Designing a nanobody against a bacterial nucleotidyltransferase domain-containing protein

Target sequence: MEIIEVEKVDEDLLDQIKEIIVSSINPQKIILFGSHAYGNPHKGSDIDILVVVDQLYGSRREMRIKIRRLLRKYLIAKDIIIATVEDLEEWKNVPQAFLTQIIEKGRVLYER

Starting nanobody, numbered sequentially like the target: QVQLQESGGGSVQAGGSLKLSCAASGRTDDVHAMGWFRQAPGQDREFVATIIRAGYSYYADSVKGRFTISRDNAKNTGYLQMNSLKPEDTAVYYCAADDDWLGYPSGNWDYWGQGTQVTVSS

Folding the sequences together gives this model.
């Protein structure tokens, strides 16, 4: 398997990650959050990604593992969070909730 | 598999305080959210509070300002400090844990404790 060293999180890398997730999982939305979306990233900063689906296909853990496996060729730390559309509705009016902050401040990479 | 063990329940007079603990063991890397729920006799289980590993917390309106949730990630233990207790707080309190970072109020959590009784007398 080809390993890709990542020196910088740029638009090409984000597009590749988006395409891989979309083609495999068919998500409703993909959101970049954390330092690469609204902070000051440094070398070694994680890529933080929220994947929103209409419904779970198995457990959230199984889906996180699947996505991490699909992206393992990129040599960079990854945080993957799975949420459903129902999770977004449940938390949408709670401004201090972690999910609500991701939705408000994150960068949308994909939305169908 | 994660096992959760609550402690710290008991009886107290109204206006008093209790501190509940929830010790997690097993696959504790899977404990990203911890929460507390409660169930009074004849009622549905009610969300109380949640905290995620990163330290964000959220409370039910009925306990805001009186209860404080916290966690010690090194000990894999969560805490619920309950102050200014009222007879309406009487319930069995359940610790819950989940492997997502989101801390849902819905009660669809992967792991549950056995519960600890809290009784508040007037």

All structures and binding effects described here are computed, not measured.

Candidate 1. The replacement Y56Q alters a CDR2 tyrosine that rests against target F98 and Q101. Versus the starting design, our first reference, Y56Q is predicted to bind worse. No reliable bound arrangement emerges, so glutamine's contacts are unknown. A plausible reading is that its polar amide covers the phenylalanine less well than a largely nonpolar side chain does. The reference stays.

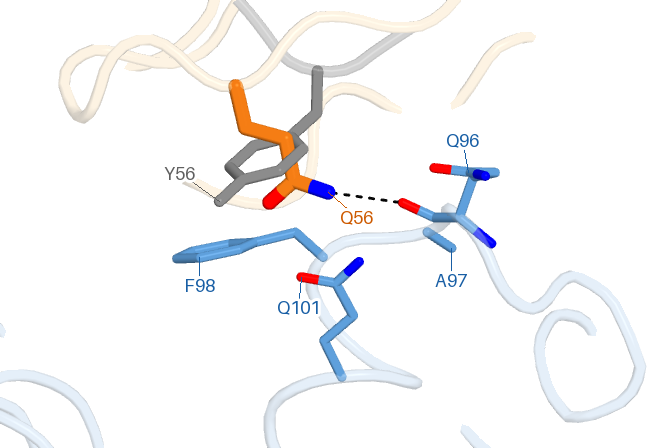
Y56Q near target Q96, F98 and Q101, with the old side chain gray, the new one orange and target residues blue. Dashes in these pictures mark polar contacts in a single prediction; the text goes by what most predictions agree on, which may be fewer bonds.

Candidate 2. Y58N replaces another CDR2 tyrosine, which lies against target Q96. This variant gives a large gain in predicted affinity. Asparagine hydrogen-bonds to the target's Q96 backbone and to Q101, so a short amide probably fits this polar spot better than a bulky ring. Elsewhere, binder D30 gains a salt bridge to target R64, binder R27 and A54 meet target R61 and D48 respectively, and binder W101 leaves target I81. Y58N enters the reference.

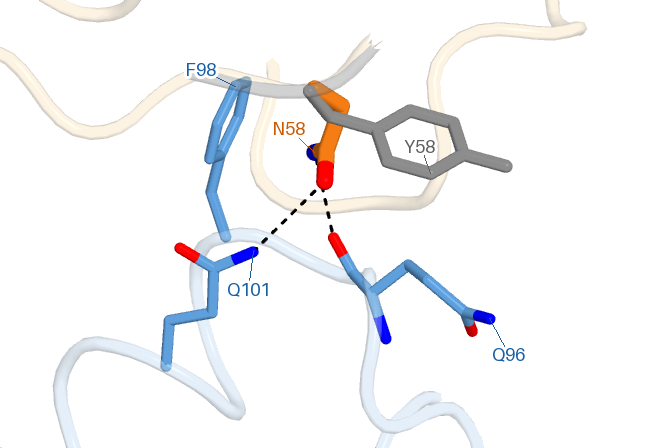
Y58N with target Q96, F98 and Q101, the old binder overlaid on the new pose.

Candidate 3. W101Y/G103S/Y104S changes CDR3, where W101 touches target F98, G103 shares a backbone hydrogen bond with F98, and Y104 touches target Q96. The predicted effect on binding, judged against the reference, is a large reduction. The complex cannot be modelled with confidence. Losing aromatic surface may matter, but the replacements arrive together and none can be blamed alone. All are discarded.

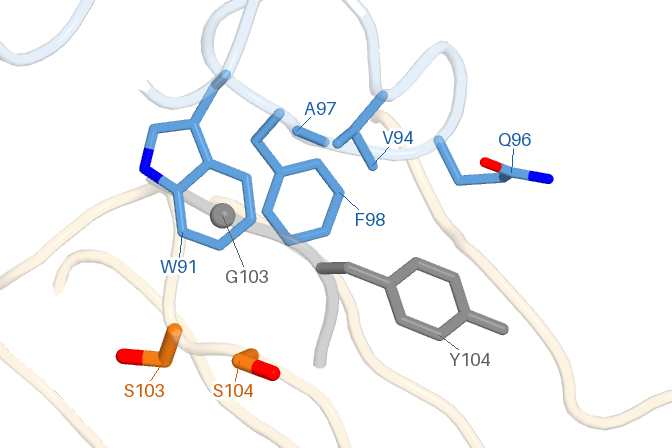
Y104S and G103S overlaid on the reference pose, near target W91, V94, Q96 and F98.

Candidate 4. I52L swaps a CDR2 isoleucine, in contact with target F98, for its isomer. In the modelled complex, this is a strongly affinity-reducing change, and it leaves no dependable pose to inspect. Both residues are hydrophobic and equal in size, so shape is the likely issue: isoleucine branches nearer the backbone, which may suit the space beside F98. I52 is retained.

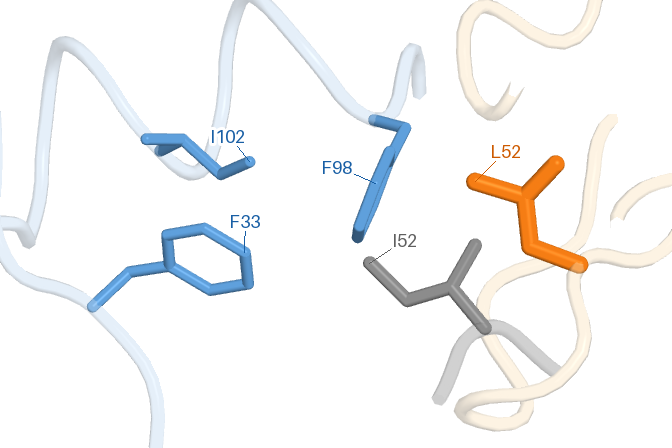
I52L beside target F33, F98 and I102.

Candidate 5. I52R/D100L/G103K replaces the isoleucine against target F98, a CDR3 aspartate salt-bridged to target R60, and the glycine bonded to the F98 backbone. Together they render the binder far less sticky toward the target in the prediction, and its placement becomes uncertain. Adding positive charge beside a hydrophobic residue and removing an arginine's acidic partner could each be costly, though this candidate cannot separate them. The reference is unchanged.

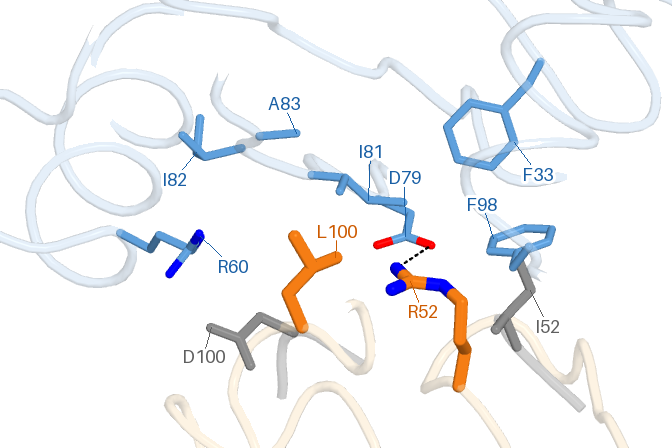
I52R and D100L among target residues including F33, R60, I81 and F98.

Candidate 6. T50W puts tryptophan in place of a small CDR2 threonine that also touches target F98. The predicted outcome is a large loss of binding, with no trustworthy model of the complex. An aromatic partner for phenylalanine sounds attractive, but there is probably too little room for the indole here. T50 stays.

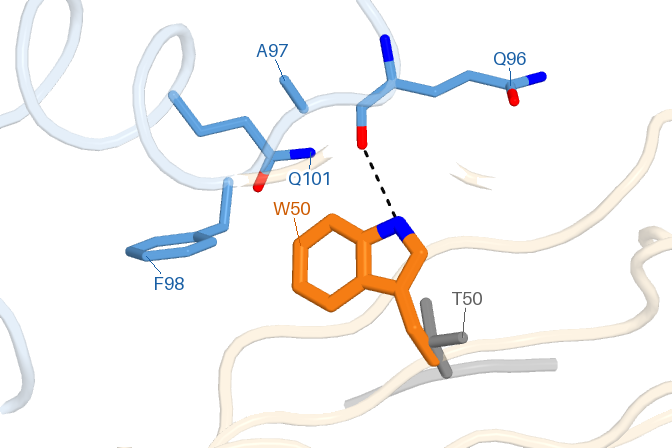
T50W near target Q96, A97, F98 and Q101.

Candidate 7. H32L replaces a CDR1 histidine that sits against target I81. Versus the reference, H32L is predicted to bind better. Leucine only grazes target R64, and binder R27 no longer rests on target R61. These contacts do not explain the improvement, although leucine might help shape the loop. H32L is carried forward.

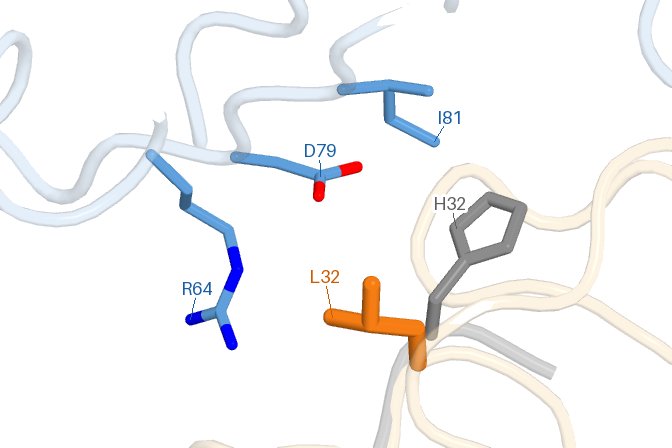
H32L with target R64, D79 and I81.

Candidate 8. L102W enlarges a CDR3 leucine that touches target I81 and A83 and shares a backbone hydrogen bond with target L99. This variant gives a large loss in predicted affinity. Tryptophan lies against target W91 instead, and binder Y56 loses its packing against target G34. The ring seems too big for the leucine's site, and its new aromatic neighbor apparently does not compensate. The reference keeps L102.

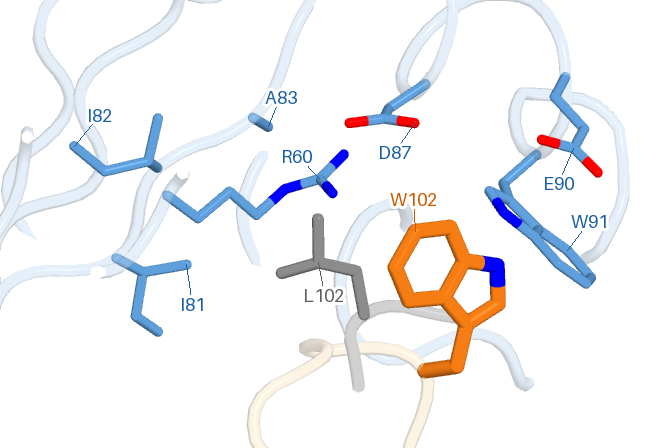
L102W near target I81, A83, D87 and W91.

Candidate 9. T50P/Y56H/S57G alters CDR2. T50 touches target F98, while S57 brushes F98 and Q101. Y56 now spans target F33, G34, Y38, F98, Q101 and I102, hydrogen-bonding to Y38 and the G34 backbone. The computed effect on binding is a large reduction. Proline makes no lasting contact, histidine only skims F98, and glycine brushes the same residues as serine did. Lost coverage around F98 is a likely cause, but proline and glycine could also disturb the backbone. None is kept.

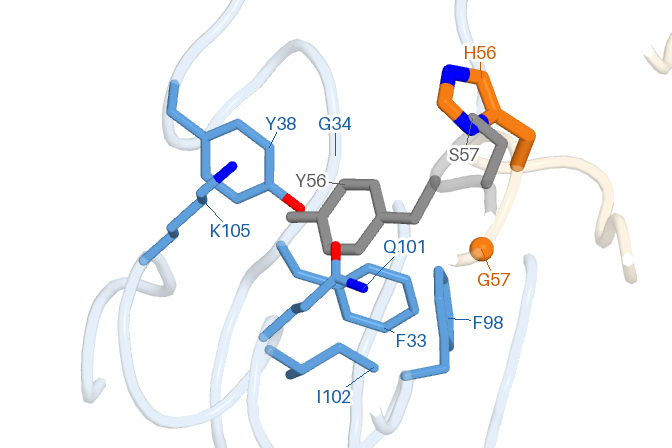
Y56H and S57G with target F33, G34, Y38, F98, Q101 and I102.

Candidate 10. G103P replaces the CDR3 glycine, which in this reference lightly touches target W91, A97 and F98. In the model, this change sharply reduces affinity. Proline presses against W91, binder D99 gains a salt bridge to target R61, and binder W101 reaches target I81 and the I82 backbone. However, binder L102 loses its backbone hydrogen bond to target L99. Proline's rigid ring may force an unfavorable loop shape, a reminder that added contacts need not mean improvement. G103P is dropped.

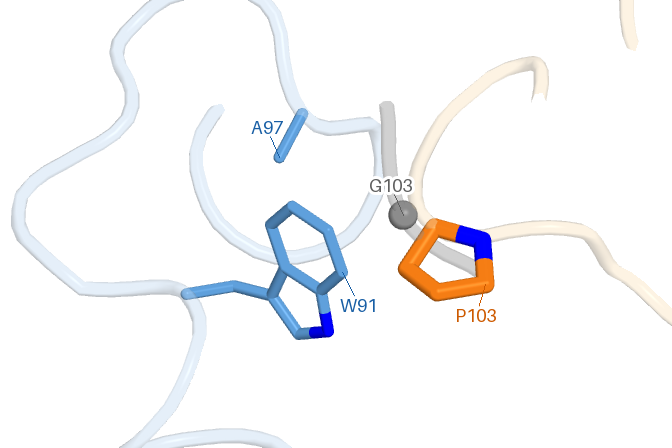
G103P beside target W91 and A97.

Candidate 11. N58A removes the CDR2 amide that hydrogen-bonds to the target's Q96 backbone and Q101, and rests against Q96 and F98. It renders the binder much less sticky in the prediction. Alanine holds no contact, and other CDR2 interactions with target D46, D48 and G34 disappear. Since both tyrosine and alanine fare worse than asparagine, the benefit probably comes from well-placed hydrogen bonds rather than smallness alone. N58 remains.

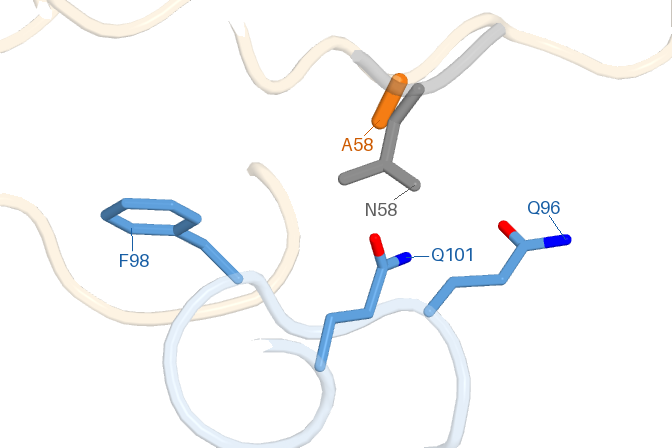
N58A with target Q96, F98 and Q101.

Candidate 12. A54S adds a hydroxyl to a CDR2 alanine nestled against target F33 and D48. The computed outcome is a large loss of binding, and no convincing pose is found. The site may be so snug that even a hydroxyl is unwelcome, especially if it gives up water without finding a hydrogen-bond partner. The reference stands.

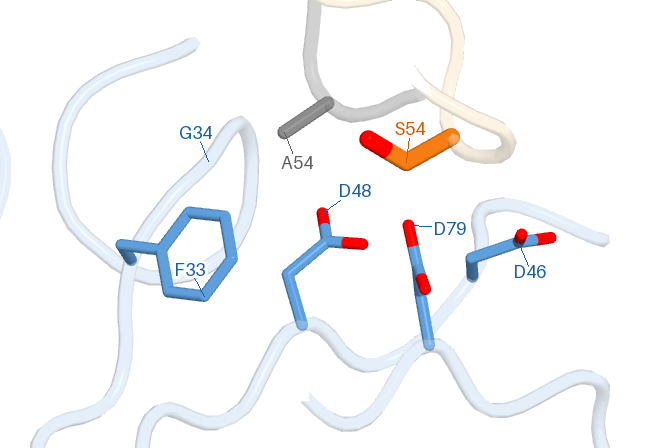
A54S near target F33, G34, D46, D48 and D79.

Candidate 13. A54R puts a long, positive side chain at the same position, against target F33 and D48. Versus the reference, it is predicted to bind far worse, again without a well-defined complex. The nearby aspartate might seem to invite a salt bridge, but arginine probably cannot fit where a methyl group sits. A54 is retained.

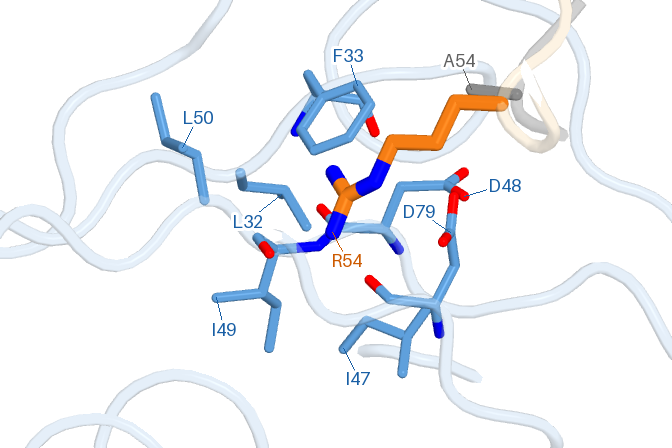
A54R overlaid on the reference pose, near target F33, D48, L50 and D79.

Candidate 14. A33I enlarges a CDR1 alanine that has no consistent contact with the target. This variant gives a gain in predicted affinity. Isoleucine reaches target F98, and binder W101 adds contacts with target L50, I81 and L99. Binder D100 stops packing against target R60, and binder L102 loses its backbone bond to target L99. Filling a hydrophobic gap beside F98 likely outweighs these losses. A33I joins the reference.

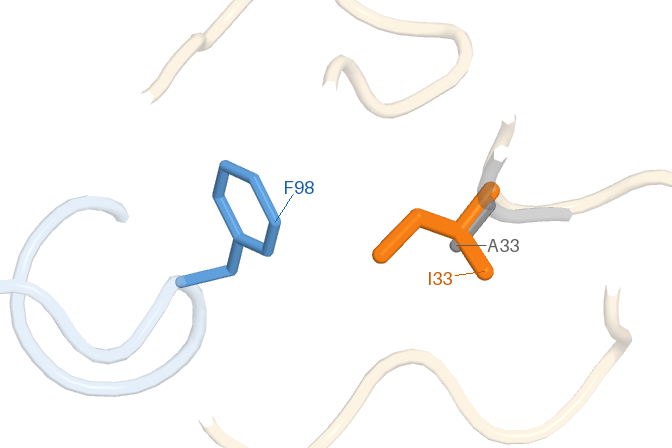
A33I beside target F98.

Candidate 15. Y56M/W101F/G103L spans CDR2 and CDR3. Y56 touches target F33, G34, F98, Q101, I102 and K105 and hydrogen-bonds to the G34 backbone. W101 touches target L50, I81, A83, F98 and L99, while G103 has no stable partner. The predicted effect on binding is an improvement. Methionine keeps F98, Q101 and I102, phenylalanine keeps I81 and L99, and leucine makes no persistent contact. Binder Y104 now lies against target W91 and V94. A better-seated CDR3 might account for the gain, but no single replacement can be credited. All are carried forward.

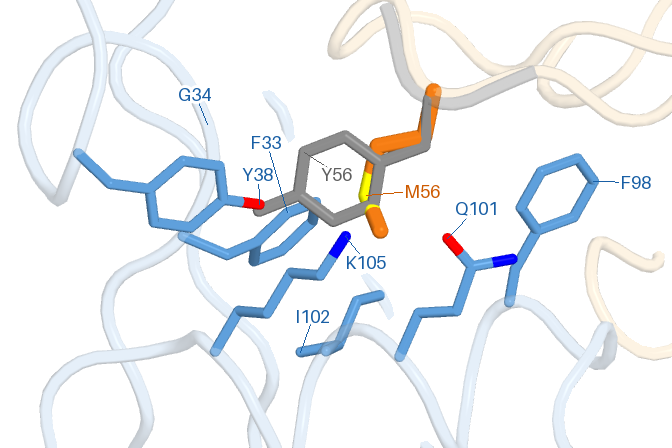
Y56M with target F33, G34, Y38, F98, Q101, I102 and K105.

Candidate 16. R53A/F101M/L102I replaces a CDR2 arginine that salt-bridges target D46 and touches D79, along with CDR3 residues F101, against target I81 and L99, and L102, against target D87 and L99. In the modelled complex, the combination is affinity-reducing. Alanine still touches D79 but cannot form the salt bridge. Methionine meets I81 and F98, isoleucine adds target R60 to leucine's partners, and binder D100 pairs with R60. Losing the D46 bridge is one possible cause, though it is not isolated. The reference stays.

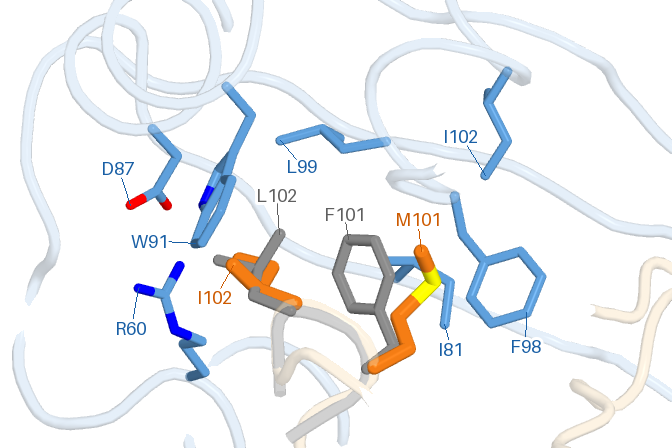
L102I and F101M near target R60, I81, D87, F98 and L99.

Candidate 17. A54L tests a larger hydrophobic residue in place of the CDR2 alanine against target F33 and D48. The prediction makes the binder far less sticky. Leucine touches F33 and G34 but not D48. Binder R53 switches its salt bridge from target D46 to D79, binder Y104 meets target A97, and binder D29 loses its backbone hydrogen bond to target R64. With serine, arginine and leucine all disfavored, limited space is the simplest explanation. A54 stays.

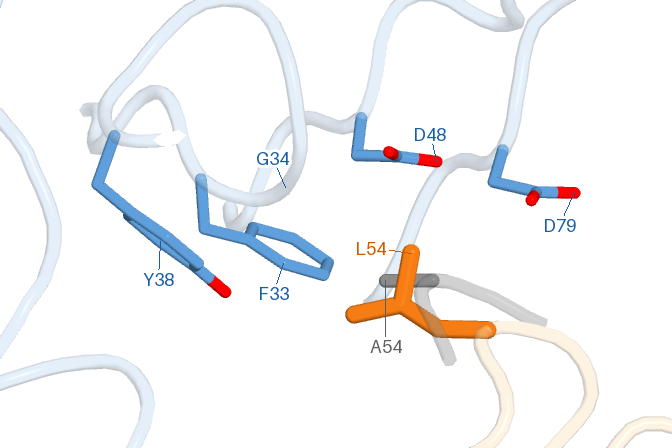
A54L with target F33, G34, Y38, D48 and D79.

Candidate 18. L32A/I33L/I51M changes CDR1 residues L32, now resting against target R64, and I33, against target F98, plus CDR2 residue I51, which brushes F98. The predicted outcome is a loss of binding. Alanine loses hold of R64, while the new leucine and methionine keep their predecessors' contacts. The missing R64 contact may be responsible, but altered shape at the other positions could contribute. These replacements are discarded.

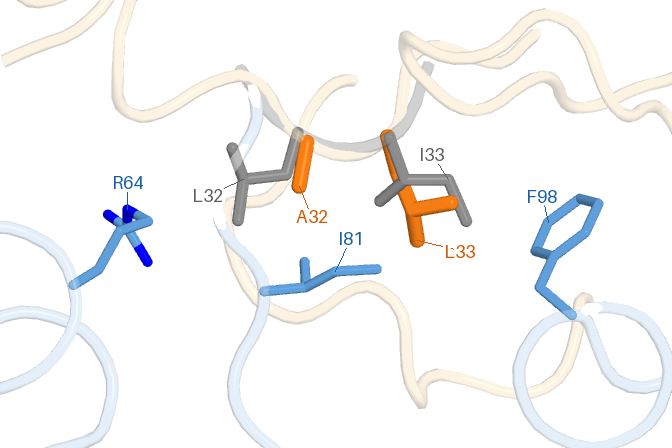
I33L and L32A near target R64, I81 and F98.

The best design is candidate 15, which carries H32L/A33I/Y56M/Y58N/W101F/G103L. It has a confidently modelled interface and is predicted to bind far better than the starting nanobody.

Final sequence: QVQLQESGGGSVQAGGSLKLSCAASGRTDDVLIMGWFRQAPGQDREFVATIIRAGMSNYADSVKGRFTISRDNAKNTGYLQMNSLKPEDTAVYYCAADDDFLLYPSGNWDYWGQGTQVTVSS

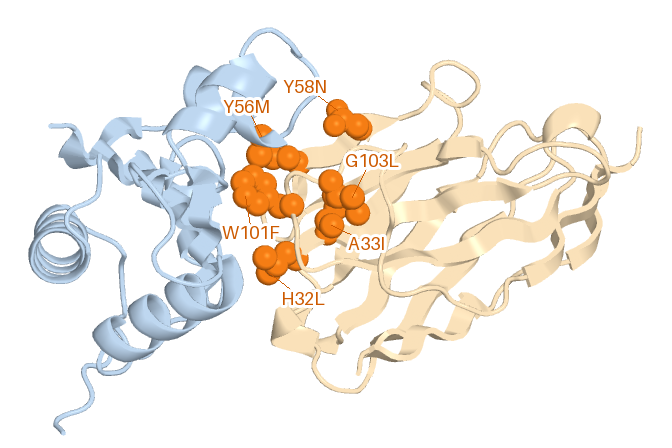
The final complex, with the target pale blue, the binder pale orange and side chains that differ from the start as orange spheres.

The predictions favor a close-fitting, mostly hydrophobic surround for target F98, supplied by binder I33, T50, I52 and M56. Beside it, they favor asparagine at binder position 58, hydrogen-bonded to the target's Q96 backbone, and alanine at 54, against target F33 and D48. In CDR3, the preferred design uses hydrophobic F101 and L102 to cover target L99, with F101 also reaching I81, and aromatic Y104 to meet target W91 and V94. Leucine is preferred at binder position 32, near target R64, for reasons that remain unclear. The design also keeps complementary charges, with binder R53 facing target D46 and binder D30 facing target R61 and R64, although neither pairing is tested alone.

The predictions argue against tryptophan at binder positions 50 and 102, anything larger than alanine at 54, glutamine at 56, alanine at 58 and proline at 103. Even leucine for isoleucine at 52 is strongly disfavored, which suggests that the surface around target F98 selects for shape as well as hydrophobicity.